Swaps in an antibody against a UPF0033 domain-containing protein

The target, a UPF0033 domain-containing protein or one domain of it: MKTVELDATGLKCPLPVLKARKALKGLAPGDRLDIRATDPGSPADIRAFCETFGHSLEASEPESGVFLFQILKG

The starting antibody Fv: VH: QVQLVQSGAEVKKPGSSVKVSCKASGGSFSKSIISWVRQAPGQGLEWMGGILVALRITNYAQKFQGRVTITADESTSTAYMELSSLRSEDTAVYYCAREDALVTDPYNSFDVWGQGTLVTVSS VL: AIRMTQSPSSVSASVGDRVTITCRASQGVDNGLAWYQQKPGRAPKLLISTASNLQSGVPSRFSGGGSGRGFTLTISSLQLEDFATYYCQQDYYDVDTFGQGTKVEIK

Predicted starting complex, target first:
């Protein structure tokens, strides 16, 4: 199992979810991607992406305005 | 077997719009990115934009922002590209191309291409 | 926007020659680089992905190398059917960008 970290802070939708998709293509099932983003549309985009592509998601906001998406590749 | 079949050639007047279709068969249309790439006569390839079909998420090259609209209809497995305010320099062959989300190779770019659609813009 | 610059713009070579085409990115693209072959009147064909991953059905005389900003496509022994234009393409950043192309002509 490996964990990849991706900084998507400052990027506007749809760029965070597109970057997440590309990073996850390089991972094996059971690997993890931790992505940070600041665009308020990111939680909805990332959630819809994970549901559609069969990934597990834990979302949080460790700092005000900074989202953390912890994605387990399905 | 994955195929992309595009609509036929078009002749358009400056200032009008064109909408090119790209019908997919085989593979997973909904989980793919469908991109549009054009090639003016004697020139290179120019990416215009793409759509992640299932989520209807679009991304456009800055040059075409505001003039291009890319859409998809999952019920017919068809993507569309509409380019407005046509000029003579928009004369080109327009290709659709697929990046399949189900392929496990993380770096597989455009592995399937449509046959191309010639759009001629002339007065 | 990231620029992809190919060299040479064209090359004239004989059957059996080794041909090397270079692609340089204005910014680092890691391994996010593909090579396409296009013959006149036809859609491009993906040859190599991930800088060096040869696609199924592509002859082994084609190979790719490099990473970051500098990449090569090599044809170890040029054949008549290799007469075409070759394009690199980065897919690392938010938008795809193609090089301007390299035309390979048979002497």

The site is mostly helical. It combines a nonpolar patch around Pro14, Val17, Leu18, Ala48, Phe49 and Phe53 with the basic residues Lys19, Arg21, Lys22 and Lys25. Binder residues are marked HC (heavy chain) or LC (light chain) and numbered sequentially along each chain; unmarked residues are the target's. None of these binders has been made or assayed, and all structures and outcomes are computed. The starting design is the first running best.

1. Is it true that valine in place of HC Ile33 leaves binding unaffected? Prediction: Yes, essentially. The shorter CDR-H1 side chain still rests against Arg21, though HC Ala101 loses its contact with Phe53. Isoleucine stays.

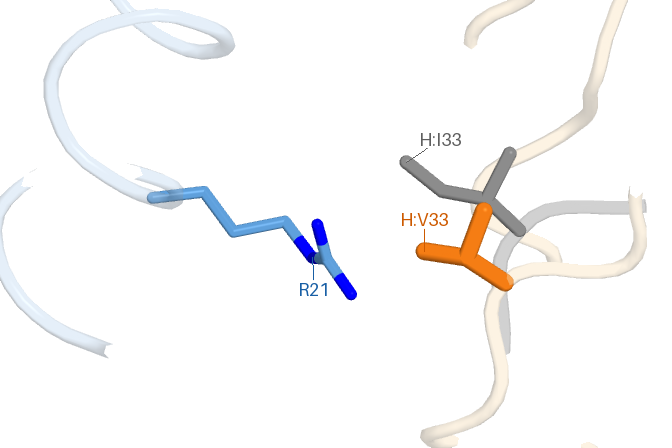
Valine in place of HC Ile33 beside Arg21, with old side chains gray, new ones orange and target residues blue. Dashes in these pictures mark polar contacts in a single prediction; some don't hold up in repeat predictions, and the text doesn't count them.

2. How is binding affected by tryptophan in place of LC Asp91? Prediction: Very negatively. This CDR-L3 aspartate makes a backbone hydrogen bond with Lys22, while the mutant has no reliable bound structure. Adding bulk and removing negative charge beside the lysines may both hurt. Aspartate stays.

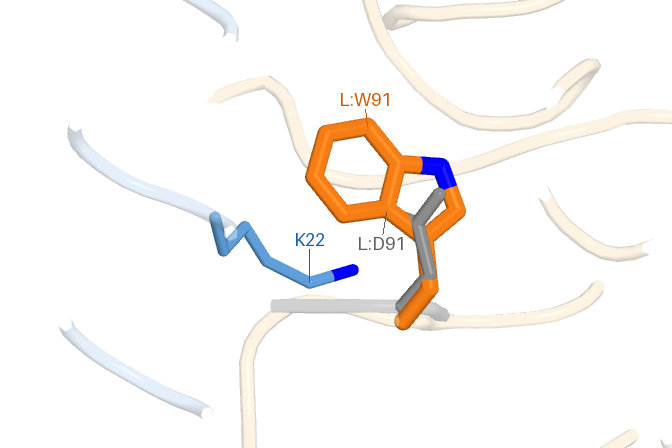
Tryptophan in place of LC Asp91, overlaid on the earlier pose near Lys22.

3. Is a mutant with arginine in place of HC Ile33, glutamine of HC Asp100, tyrosine of HC Asp105 and glutamate of LC Asp91 affinity-enhancing or affinity-reducing? Prediction: Reducing, with no dependable pose. Arginine beside Arg21 and the loss of two acids near Lys25 could oppose the target's positive charge, but no swap is isolated. None is kept.

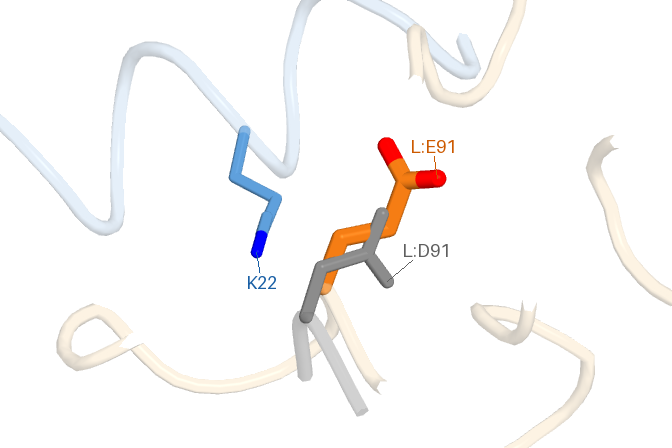
Glutamate in place of LC Asp91, with Lys22.

4. What happens to affinity with isoleucine in place of HC Lys31, leucine of HC Asn59, glutamate of HC Asp100 and tryptophan of HC Thr104? Prediction: It falls. HC Ile31 still meets Phe53, HC Leu59 reaches Leu15 as well as Leu18, and HC Glu100 gains a backbone hydrogen bond with Lys25. HC Trp104 finds no lasting partner, and HC Ala101 leaves Phe53. These contacts do not clearly explain the decline. The set is dropped.

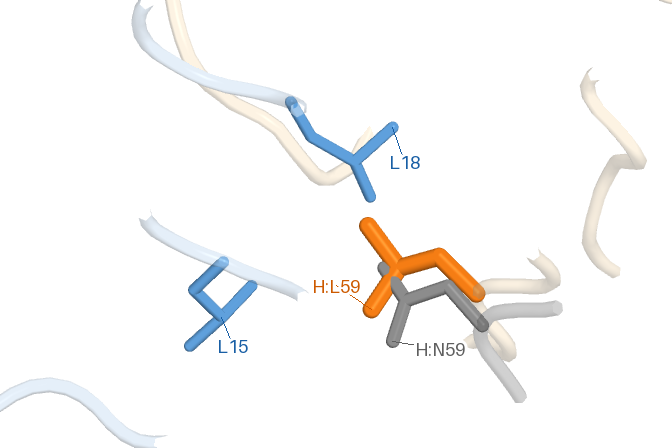
Leucine in place of HC Asn59, with Leu15 and Leu18.

5. How does a mutant with arginine in place of HC Lys31, aspartate of HC Ile33, isoleucine of HC Leu55 and glycine of LC Asp94 compare with the running best? Prediction: It binds far more weakly, and its placement is uncertain. Glycine cannot keep the salt bridge to Lys19, and the other swaps alter residues lying against Phe53, Arg21, Ala48 and Phe49. Any could contribute, and all are discarded.

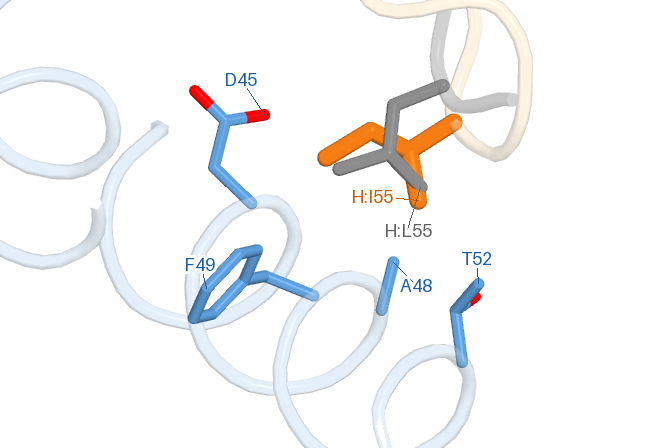
Isoleucine in place of HC Leu55, with Asp45, Ala48, Phe49 and Thr52.

6. Is tryptophan in place of HC Leu55 an improvement on the running best? Prediction: No, a large step backward. The CDR-H2 leucine sits against Ala48 and Phe49, whereas the mutant finds no convincing pose. The indole ring is probably too large for that spot. Leucine stays.

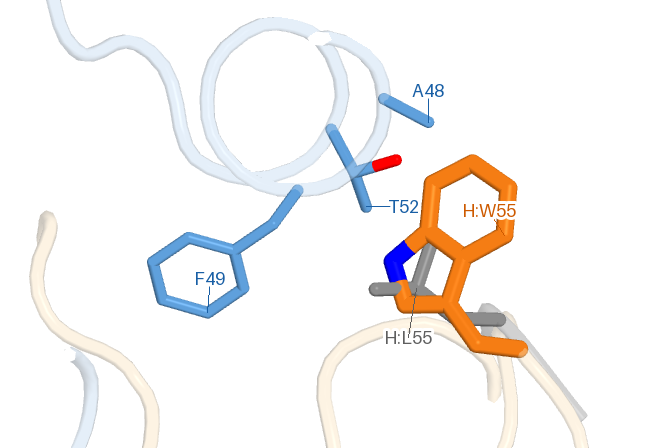
Tryptophan in place of HC Leu55, with Ala48, Phe49 and Thr52.

7. Would methionine in place of HC Ile57 leave binding unchanged? Prediction: No, binding rises. Isoleucine contacts Pro14, while methionine extends from CDR-H2 to Val17 and Asp45 too. Its slender, flexible chain seems to follow this surface better. The mutant becomes the running best.

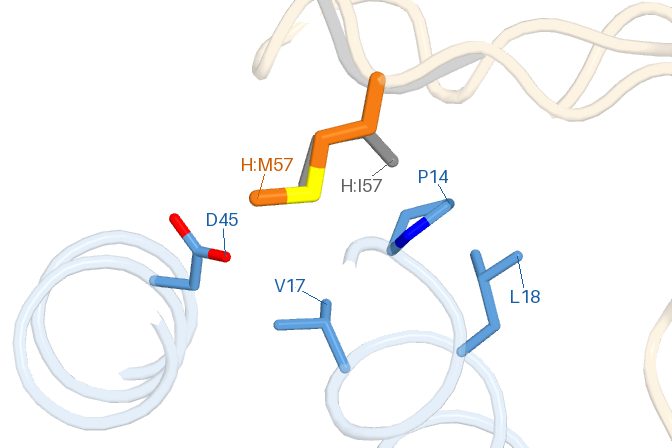
Methionine in place of HC Ile57, with Pro14, Val17, Leu18 and Asp45.

8. How does binding respond to asparagine in place of HC Leu102, tyrosine of HC Asp105, methionine of LC Gly32 and arginine of LC Tyr92? Prediction: Positively. LC Met32 and HC Tyr107 now lean on Lys25, which also gains a salt bridge from LC Asp91. HC Tyr105 brushes Lys25 through Pro29 and Lys73, HC Asn102 grazes Phe53 as leucine did, and the light touch at LC 92 moves from Lys19 to Lys22. Enclosing Lys25 may be what helps, though no swap can take sole credit. All four carry forward.

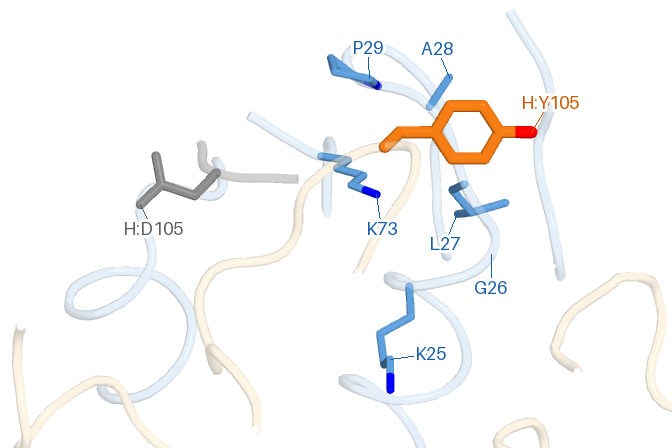
Tyrosine in place of HC Asp105, with Lys25 through Pro29 and Lys73, the old binder overlaid on the new pose.

9. Should tryptophan in place of HC Tyr107 enhance or reduce affinity? Prediction: Enhance it. Both rings lie against Lys25, but the broader indole may cover the lysine better and settle CDR-H3. HC Ala101 and HC Val103 gain backbone hydrogen bonds with Arg21 and Lys73, respectively, although LC Asp91 gives up a salt bridge to Lys22. Tryptophan joins the running best.

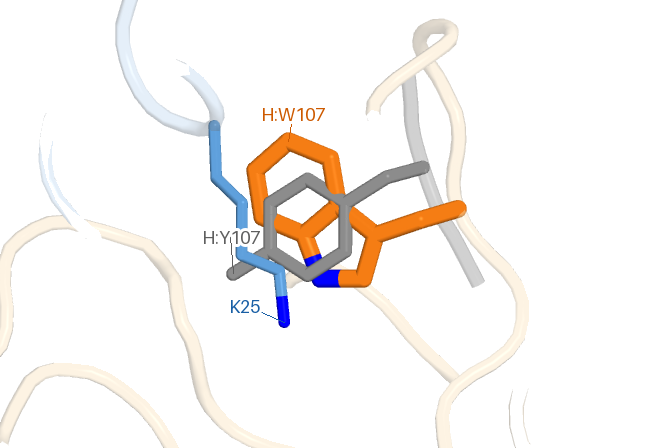
Tryptophan in place of HC Tyr107, with Lys25.

10. What do methionine in place of HC Ile33, proline of HC Leu52, aspartate of HC Trp107 and serine of LC Asp91 do to affinity? Prediction: They lower it sharply, leaving no trustworthy pose. The swaps remove both the ring and a salt bridge at Lys25, and proline may distort CDR-H2 where leucine met Phe53. The running best stands.

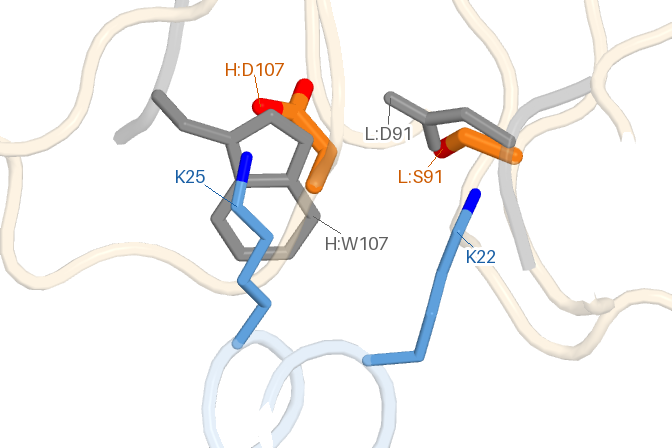
Serine in place of LC Asp91 and aspartate in place of HC Trp107, with Lys22 and Lys25.

11. Relative to the running best, how does a mutant bind with proline in place of HC Asn102, isoleucine of HC Trp107, and serine of both LC Asp91 and LC Asp94? Prediction: Much more weakly, with no settled arrangement. Serines cannot form the salt bridges to Lys25 and Lys19, isoleucine offers Lys25 no ring, and proline constrains the loop beside Phe53. The blame cannot be divided, and nothing is kept.

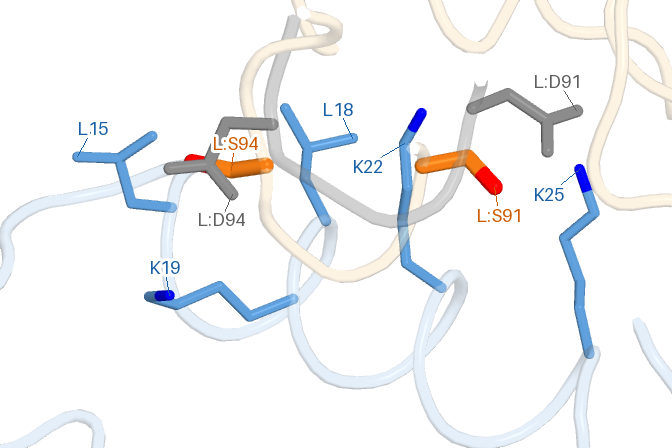
Serines in place of LC Asp94 and LC Asp91, with Leu15, Leu18, Lys19, Lys22 and Lys25.

12. Do arginine in place of HC Ile33, asparagine of HC Leu52, valine of HC Leu55 and aspartate of HC Asn59 improve on the running best? Prediction: No, they are a major setback, and the complex cannot be placed reliably. Plausibly, arginine repels Arg21, the polar newcomers suit Phe53 and Leu18 poorly, and valine falls short of Ala48 and Phe49. All are set aside.

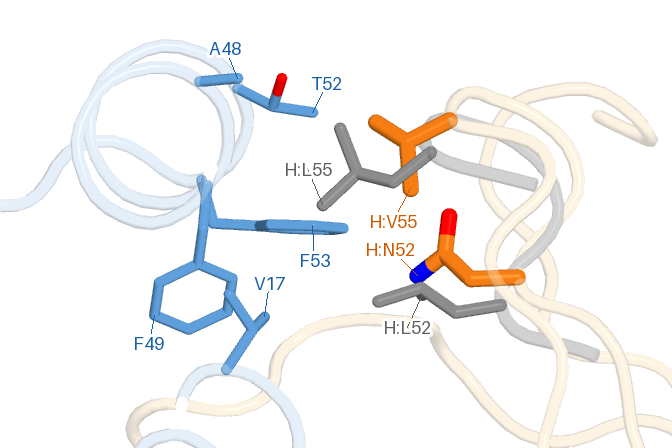
Valine in place of HC Leu55 and asparagine in place of HC Leu52, overlaid on the earlier pose near Val17, Ala48, Phe49, Thr52 and Phe53.

13. Is binding unaffected by isoleucine in place of HC Leu55, threonine of HC Met57, leucine of HC Asn102 and phenylalanine of LC Met32? Prediction: No, it drops steeply. HC Ile55 and LC Phe32 keep the old partners, but HC Thr57 trades Val17 and Asp45 for Leu18, and HC Leu102 only skims Phe53. HC Leu52 gains Phe49, while hydrogen bonds from HC Lys31 to Thr52 and LC Tyr93 to Lys22 disappear. The losses may add up. The mutant is dropped.

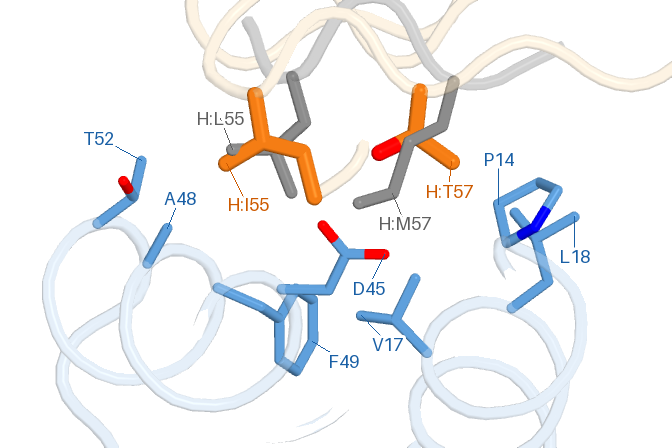
Isoleucine in place of HC Leu55 and threonine in place of HC Met57, with Pro14, Val17, Leu18, Asp45, Ala48, Phe49 and Thr52.

14. How is binding affected by aspartate in place of LC Tyr93? Prediction: It isn't, really. The backbone hydrogen bond with Lys22 survives, suggesting that the side chain matters little. LC Asp91 regains its salt bridge to Lys22 without evident benefit. Tyrosine stays.

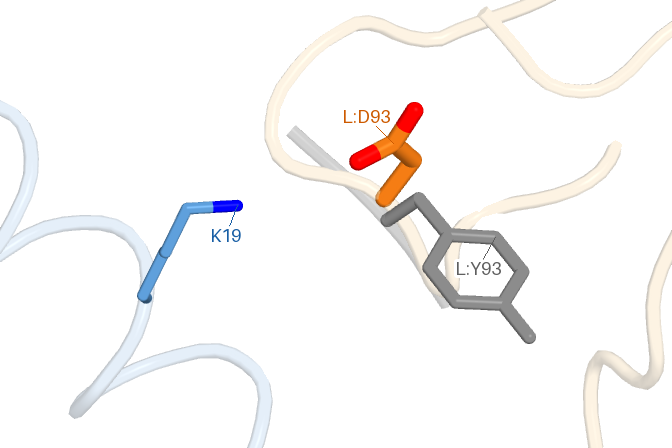
Aspartate in place of LC Tyr93, with Lys19.

15. Is serine in place of LC Asp91 affinity-enhancing or affinity-reducing? Prediction: Reducing. The backbone bond with Lys22 persists, but the salt bridge to Lys25 becomes a neutral hydrogen bond. New contact between HC Tyr105 and Pro29 apparently cannot make up for the lost charge. Aspartate stays.

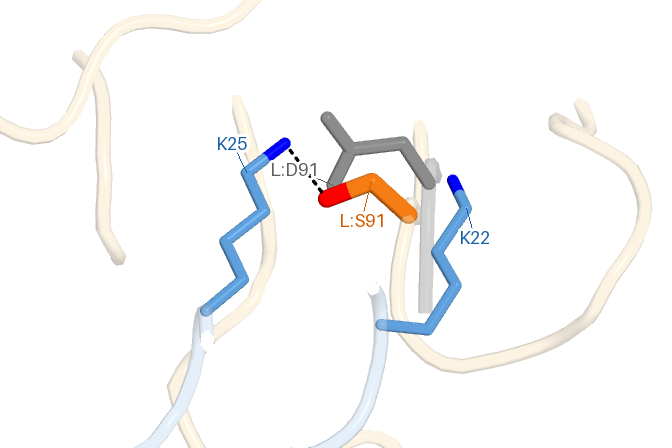
Serine in place of LC Asp91, with Lys22 and Lys25.

16. What happens to affinity with serine in place of HC Ala54, tryptophan of HC Met57, valine of HC Thr58 and phenylalanine of HC Trp107? Prediction: It falls greatly. HC Trp57 adds Leu18 and Phe49, yet HC Leu55 loses Ala48, perhaps through crowding. HC Ser54 and HC Val58 remain marginal, and HC Phe107 offers Lys25 a smaller ring. New contacts from HC Tyr105 to Leu27 and LC Asp91 to Lys22 do not rescue the mutant, which is discarded.

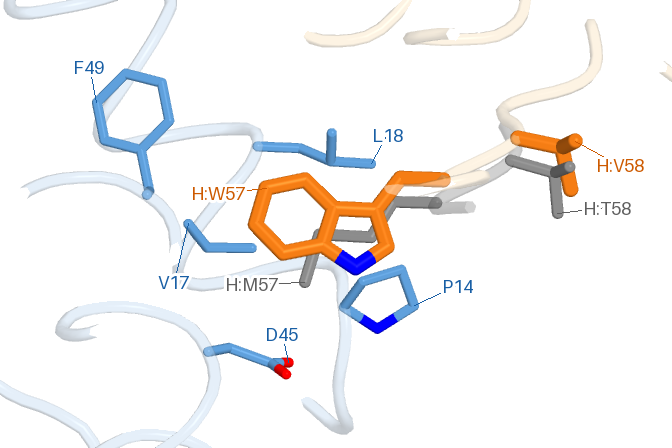
Tryptophan in place of HC Met57 and valine in place of HC Thr58, with Pro14, Val17, Leu18, Asp45 and Phe49.

The overall best is mutant 9, which carries HC Met57, HC Asn102, HC Tyr105, HC Trp107, LC Met32 and LC Arg92. It has a confidently modelled interface and is predicted to bind far better than the start.

Its sequence: VH: QVQLVQSGAEVKKPGSSVKVSCKASGGSFSKSIISWVRQAPGQGLEWMGGILVALRMTNYAQKFQGRVTITADESTSTAYMELSSLRSEDTAVYYCAREDANVTYPWNSFDVWGQGTLVTVSS VL: AIRMTQSPSSVSASVGDRVTITCRASQGVDNMLAWYQQKPGRAPKLLISTASNLQSGVPSRFSGGGSGRGFTLTISSLQLEDFATYYCQQDRYDVDTFGQGTKVEIK

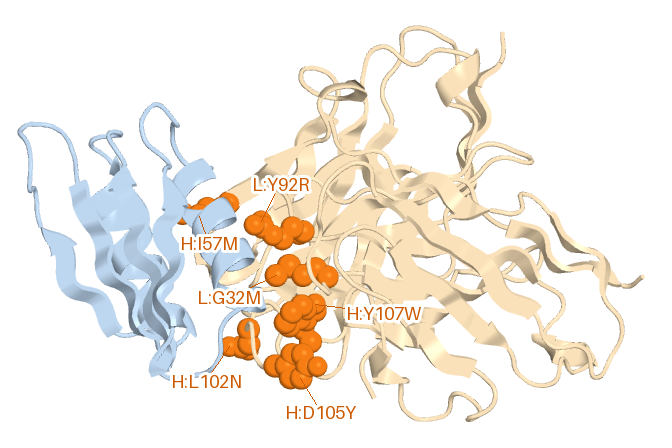
The final complex, with the target pale blue, the binder pale orange and side chains that differ from the start as orange spheres.

What does this target want from a binder? On the nonpolar patch, the predictions favor moderately sized hydrophobic side chains: leucine at HC 52 against Phe53, leucine at HC 55 against Ala48 and Phe49, and methionine at HC 57 reaching Pro14 and Val17. Isoleucine or valine serves at HC 33 beside Arg21.

On the basic face, they favor acids paired with nonpolar cover. HC Glu99 bridges to Arg21 and Lys25, LC Asp91 to Lys25, LC Asp94 to Lys19 and LC Asp96 to Lys22, while HC Trp107, HC Val103 and LC Met32 surround Lys25. Of these, swaps made alone support LC Asp91 and HC Trp107.

The predictions disfavor tryptophan at HC 55 or LC 91, and losing the charge at LC 91. Charged residues at HC 33 and prolines at HC 52 or HC 102 also look risky, though they appear only alongside other swaps. Extra contacts alone do not ensure better predicted binding.